Side-chain swaps in a minibinder against a Halomonas GGDEF domain-containing protein

The target was a GGDEF domain-containing protein from Halomonas.

Target sequence: MGNRSALHQDVAAYSGRSIGLILVDIDFFKQYNDALGHPEGDRLLRLLANLLGDALGAEATLYRLGGDEFAALLPCPTDQALTQYCEALQVELEAAQFSHPAHPDNKDVTLSIGGARFVADANSFAMAYEAADKALYQVKTAGRDGWQVTASA

Starting binder sequence: SNLTKEELEKRKERFEHFKKVMQHLIKKTGEGNPLAAIEAIKKKYPALFKQYAEPAELFLEEVKKAQ

In silico complex, binder last:
């Protein structure tokens, strides 16, 4: 799985194409690690990476940006396609029922998801990342466990 | 062509994952007819069926045989 530098580099391969950026945070991951220990946290990260790979498909490239943060780049011809990916991912996570004994809301593991669609070029990635990150922040402040995408300009 | 043991295990894992997702969603529909439930789910979650096209075909065959 790539890192933040690989994410920036890989956008060039999509030059001129319509692509989606999906940012994913694990809700209350610190509380998960505090309760279960880091080996269990690492196992959850592997389970989530597998789920993301299955849900987003072979054309998606996955990245780990931090301890509890993932990103994905994938072909995305419409705003509706991006919404549909986020909706599918949410129900696949629900069905997985990964236990989170320290979740403050007494839920299984939940994710906060922010997305943006853009036409890849030298400047568009930075704006798309900022838009997806803003969408992710809004999900977190609205109560987590959800997704939001930013409409293409 | 021949699939490796690792490739066959991954295909099985993808099918079991899709099956689990569908069983979860079918239960949520409250629809007593599983074929009708699958049609409703396909309409609501088209990306799920796009990404899991082969598992979806296999699952539908399993549901038909269980009638």

All structures and binding outcomes described here were predicted computationally, and none was measured.

The first design carried E31I, in a binder loop. The starting binder, which served as the baseline, could not be placed reliably on the target, so E31 had no assignable contacts. The swap was predicted to make binding weaker. The variant's placement was also uncertain, leaving no contacts to explain the result.

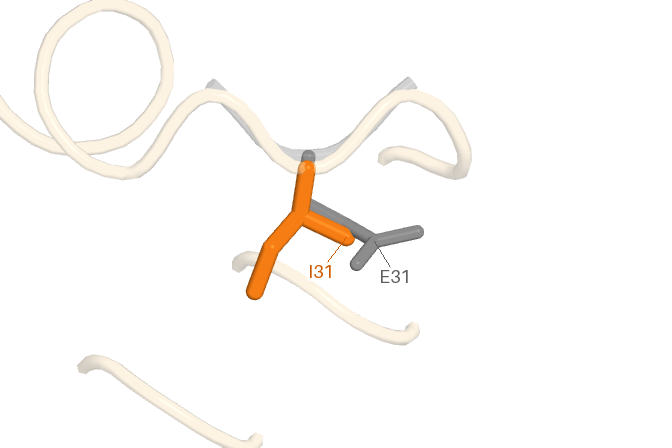
E31I, with the old binder overlaid on the new pose, the old side chain in gray and the new in orange; target residues, blue in these close-ups, are too distant to appear. The close-ups each come from a single predicted structure, whose polar contacts are dashed; the discussion ignores those that don't recur across predictions.

P46H replaced the proline that opens binder helix 3, whose contacts were likewise unknown. The variant was predicted to bind the target worse and still had no dependable pose. Proline suits the first turn of a helix, so histidine may have made this segment less stable.

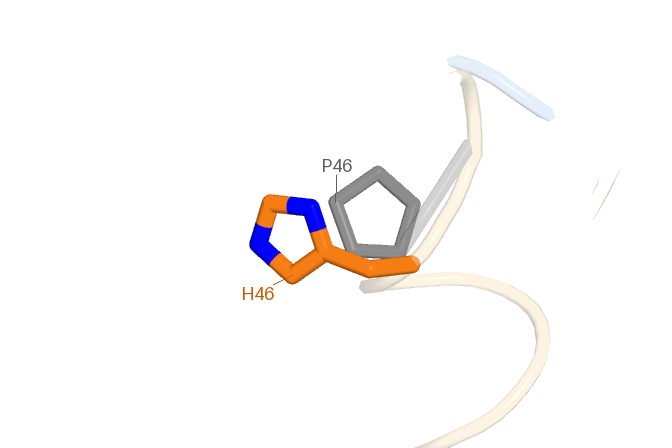
P46H, with the old binder overlaid on the new pose and no target residue near enough to draw.

Y45L changed the loop residue just before that helix, again with no known target partner. In modelled binding, the variant was impaired. Leucine gave up the aromatic ring and hydroxyl, but without a settled pose the cause remained open.

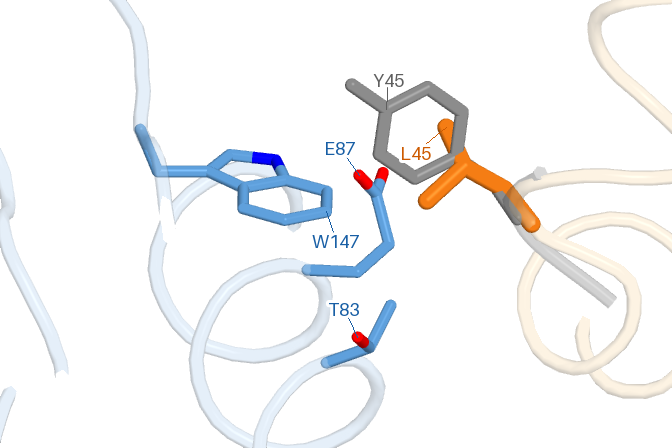
Y45L, with the old binder overlaid on the new pose, near target T83, E87 and W147.

Q51N shortened a helix 3 side chain, also without assigned contacts, by one methylene group. Predicted binding improved relative to the baseline. The binder now took up a defined position, with N51 hydrogen bonded to the backbone of target A55. The shorter, less flexible amide may have helped to settle this arrangement. Q51N became the baseline.

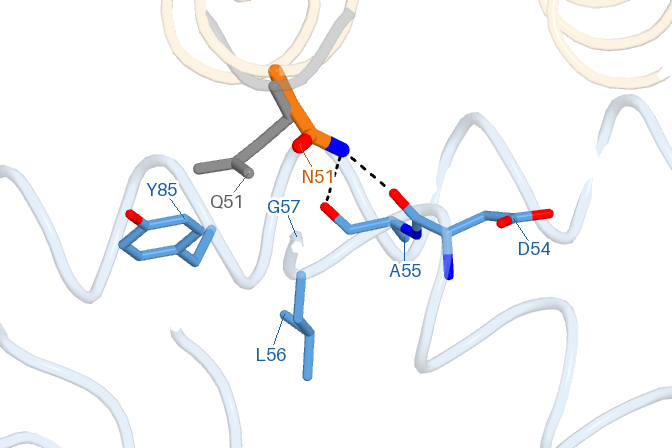
Q51N with target D54, A55, L56, G57 and Y85.

A47R replaced a helix 3 alanine that rested against target Q84 and Y85. The computed verdict on binding was unfavorable. The binder could no longer be placed with confidence, possibly because a long, charged side chain fitted poorly where a methyl group had made close contact.

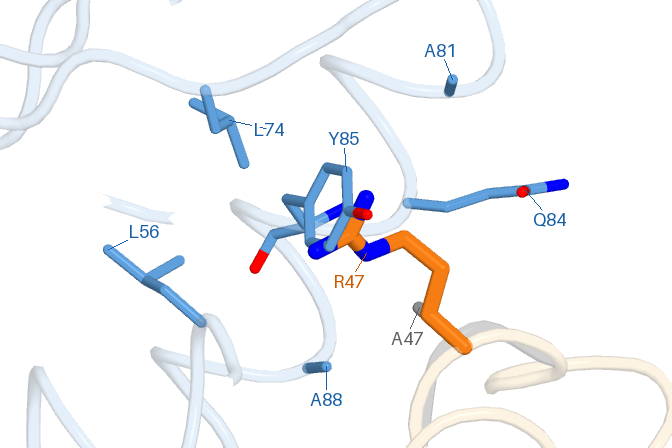
A47R, overlaid on the earlier design's pose, with target residues including Q84, Y85 and A88.

E57K reversed a charge in binder helix 4, where the glutamate made no lasting contact with the target. Essentially no effect on affinity was expected. The lysine found no partner either, consistent with a position outside the interface, and the swap was not kept.

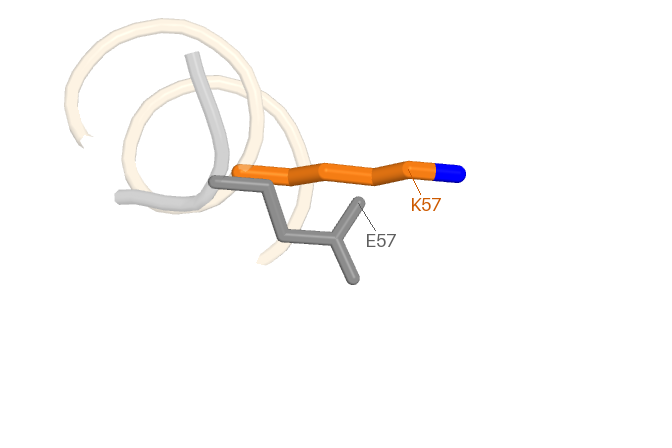
E57K, with no target residue close enough to show.

Y52R replaced a loop tyrosine that lay against target D54 and E92 and hydrogen bonded to both, through the backbone in the case of D54. The swap was predicted to weaken binding. The pose became uncertain. Although arginine might be expected to suit two acidic neighbors, its charge apparently could not replace the flat ring and precisely placed hydroxyl.

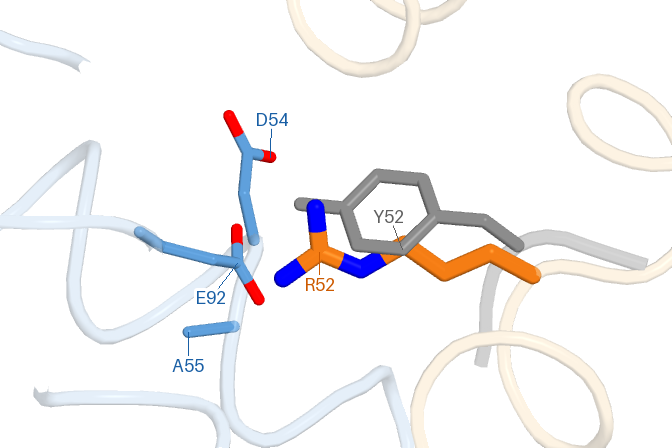
Y52R, overlaid on the earlier design's pose, with target D54, A55 and E92.

A47I introduced a branched hydrocarbon at the alanine touching target Q84 and Y85. The variant was predicted to bind the target better. I47 kept both contacts and also reached target A88. Taken with the arginine result, this suggested that the site had room for compact, nonpolar bulk. A47I joined Q51N in the baseline.

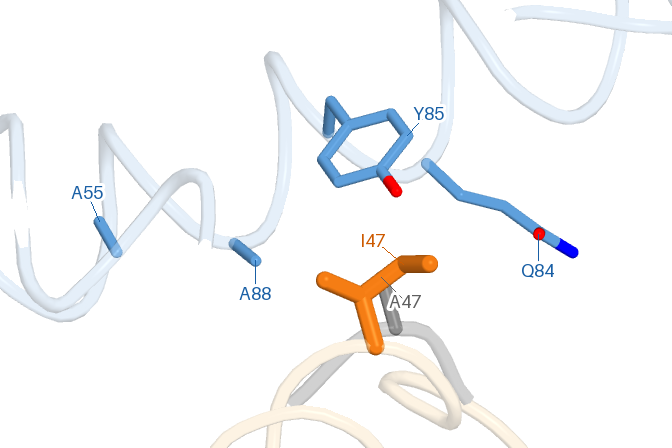
A47I with target A55, Q84, Y85 and A88.

K12Q removed a positive charge from binder helix 1, at a residue with no steady target partner. In modelled binding, the variant was about unchanged. The glutamine also stayed clear of the target, which probably explains the tolerance. The baseline kept K12.

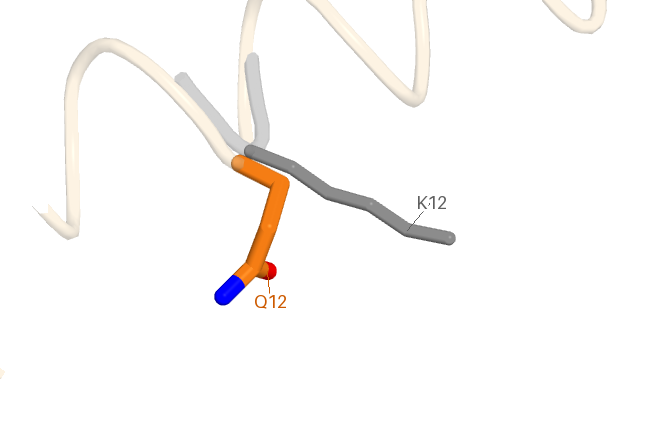
K12Q, with no target residue within drawing distance.

R14A truncated a helix 1 arginine that formed a salt bridge with target D54. Predicted binding fell far below the baseline. Alanine made no stable contact, and binder Y52 lost its hydrogen bond to the D54 backbone. The charge pair probably anchored this end of the interface.

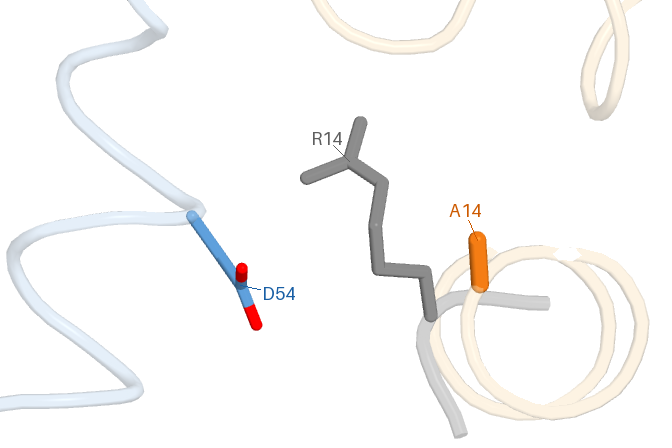
R14A with target D54.

L25Y enlarged a helix 1 leucine that sat against target V91. The computed verdict on binding was strongly unfavorable. No reliable pose remained, and the longer, rigid tyrosine may have crowded the target helix.

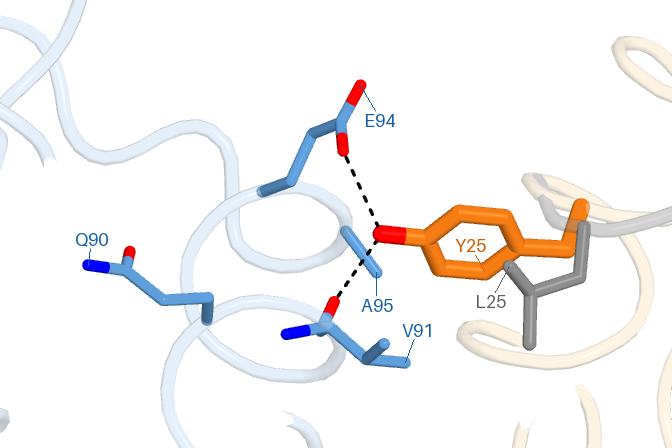
L25Y with target Q90, V91, E94 and A95.

P46Y placed an aromatic ring at the proline, which in the current baseline touched target Q84. The expected effect on affinity was highly detrimental. Y46 still met Q84, but neighboring binder I47 lost contact with target A88. Removing the proline may have altered the start of helix 3 and shifted the isoleucine.

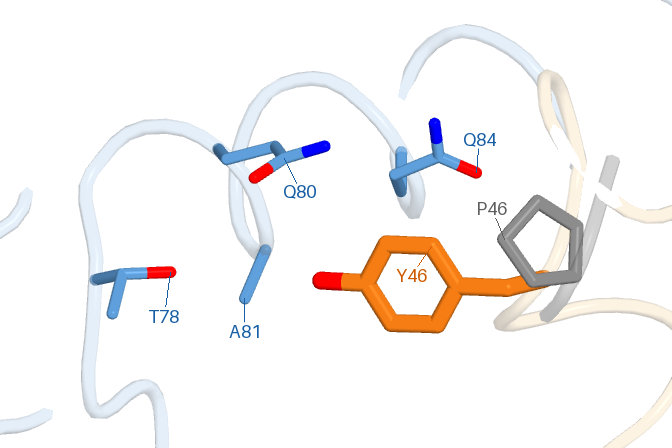
P46Y with target T78, Q80, A81 and Q84.

Y52N put a small amide in place of the tyrosine that packed against and hydrogen bonded to target D54 and E92. The swap was predicted to make binding much weaker. As with arginine, the binder's placement became uncertain. Asparagine can form hydrogen bonds, but it probably lacked the reach and packing surface to span the two target residues.

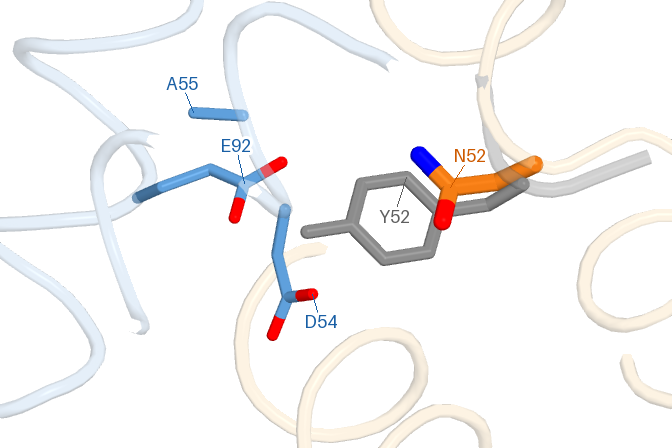
Y52N with target D54, A55 and E92.

L25G removed the side chain that contacted target V91. The variant was predicted to bind the target about as well as the baseline. G25 had no lasting contact, and the bond from binder Y52 to the target D54 backbone disappeared, so neither interaction seemed essential. Position 25 apparently tolerated lost volume far better than added volume. L25 was retained.

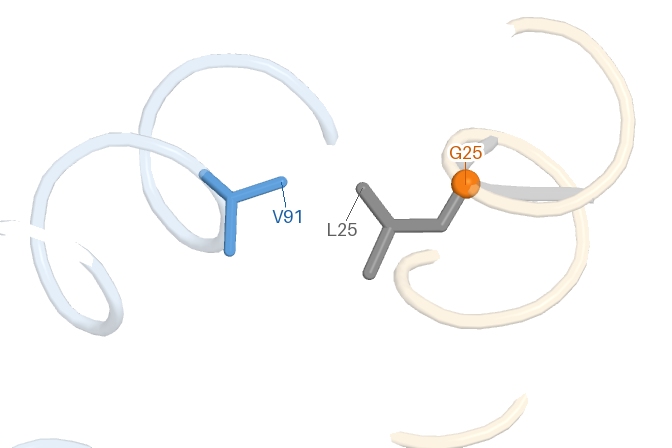
L25G with target V91.

K20E reversed the charge of a helix 1 lysine that lay against target A96 and hydrogen bonded to its backbone. In modelled binding, the variant was impaired. E20 only grazed target A95. A carboxylate cannot donate a hydrogen bond to a backbone carbonyl, and it may also have been repelled by this acidic stretch of the target.

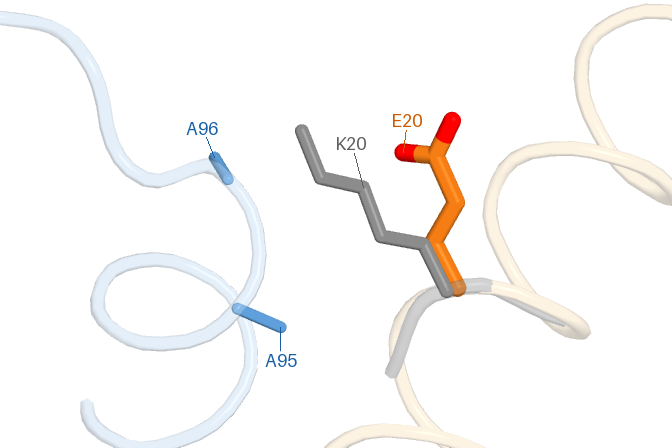
K20E with target A95 and A96.

L48V shortened a helix 3 leucine that contacted target A88 and E92. Predicted binding was greatly weakened relative to the baseline. V48 reached only A88, and binder Y52 lost its bond to the target D54 backbone. A new hydrogen bond from binder K50 to target Y85 did not compensate. Valine was probably too short to fill the space beside E92, and it is also less favorable in a helix.

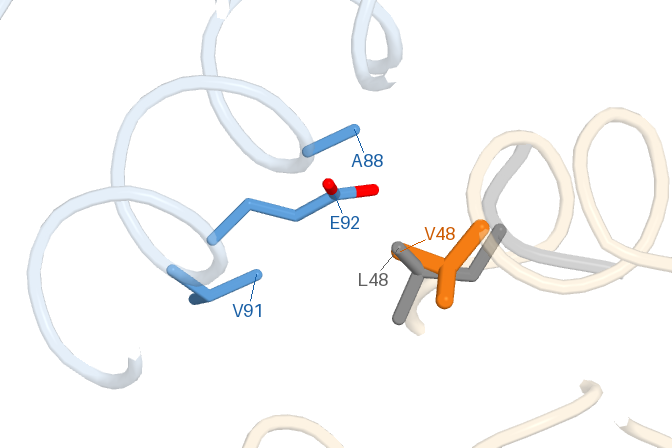
L48V with target A88, V91 and E92.

H24M replaced a helix 1 histidine that hydrogen bonded to target E94 and lay against E94 and A95. The computed verdict on binding was favorable. M24 packed against both residues and extended to target V91. The histidine's hydrogen bond was lost, as were those from binder K20 and Y52 to the backbones of target A96 and D54. A flexible, nonpolar side chain covering more of the target helix seemingly outweighed these losses. H24M was added to the baseline.

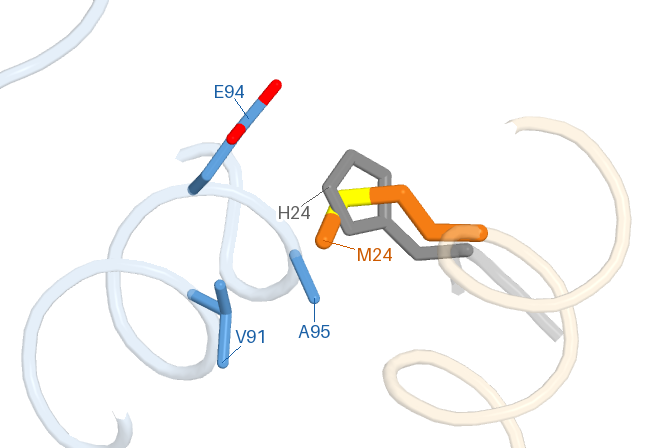
H24M with target V91, E94 and A95.

N51Q restored the original glutamine in place of the asparagine bonded to the backbone of target A55. Little or no effect on affinity was expected. Q51 hydrogen bonded instead to target Y85 and the backbone of target L56. Either amide thus found partners, and asparagine's earlier advantage may have mattered less once I47 and M24 supported the interface. The baseline kept N51.

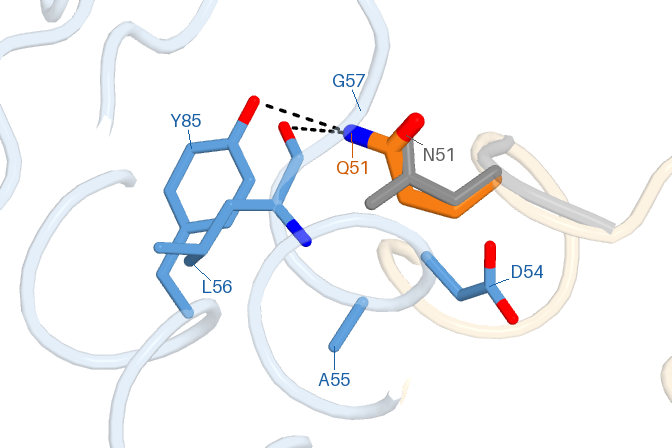
N51Q with target D54, A55, L56, G57 and Y85.

P46R put a long, charged side chain at the proline contacting target Q84. The swap was predicted to make binding weaker. R46 only brushed Q84, and binder I47 again lost target A88, although binder K50 gained a salt bridge with target E59. Histidine, tyrosine and arginine had all fared worse here, consistent with proline shaping the start of helix 3.

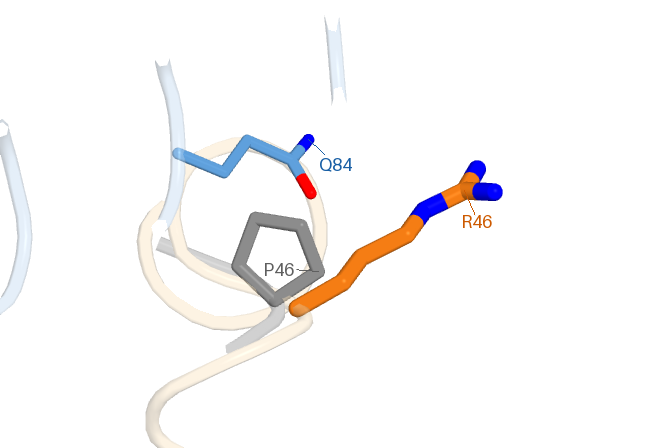
P46R with target Q84.

The best design overall was Q51N+A47I+H24M. It was predicted to bind far better than the starting binder and had a confidently modelled interface.

Final binder sequence: SNLTKEELEKRKERFEHFKKVMQMLIKKTGEGNPLAAIEAIKKKYPILFKNYAEPAELFLEEVKKAQ

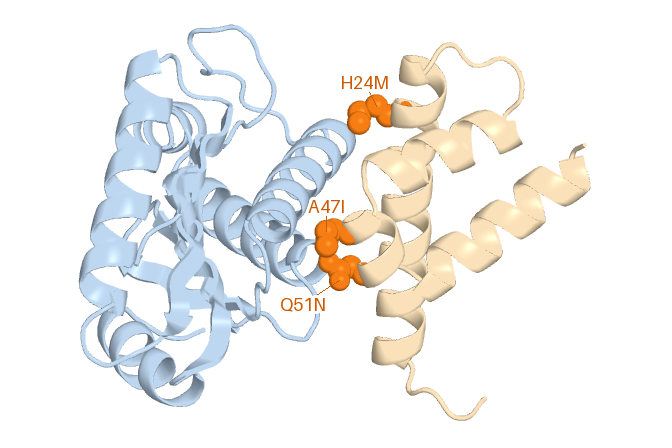
The final complex, with the target in pale blue, the binder in pale orange and the side chains that differ from the start as orange spheres.

The predictions favored a binder that covers the target helix from Q84 to A96 with well-fitted, largely nonpolar side chains. This meant a compact hydrophobic residue such as I47 against target Q84, Y85 and A88, the reach of L48 toward target E92, and a flexible M24 across target V91, E94 and A95. Binder Y45 lay against target E87 and V91, and P46 was preferred to every replacement tried. Binder V21 and L25 added further packing, though the L25 contact appeared dispensable.

Around this core, the predictions favored a positive charge at binder R14 to pair with target D54, the aromatic ring and hydroxyl of Y52 between target D54 and E92, an amide at position 51 to meet the target backbone near A55, and a hydrogen bond donor such as K20 near the backbone of target A95 and A96. Binder K10, H17 and K28 made polar contacts with target D54, E92 and E94, respectively, but were not tested. The swaps to avoid, by these predictions, were those that truncated R14 or L48, replaced Y45, P46 or Y52, or put tyrosine at 25, arginine at 47 or glutamate at 20. Changing the charge at binder positions 12 and 57, away from the target, offered no predicted gain.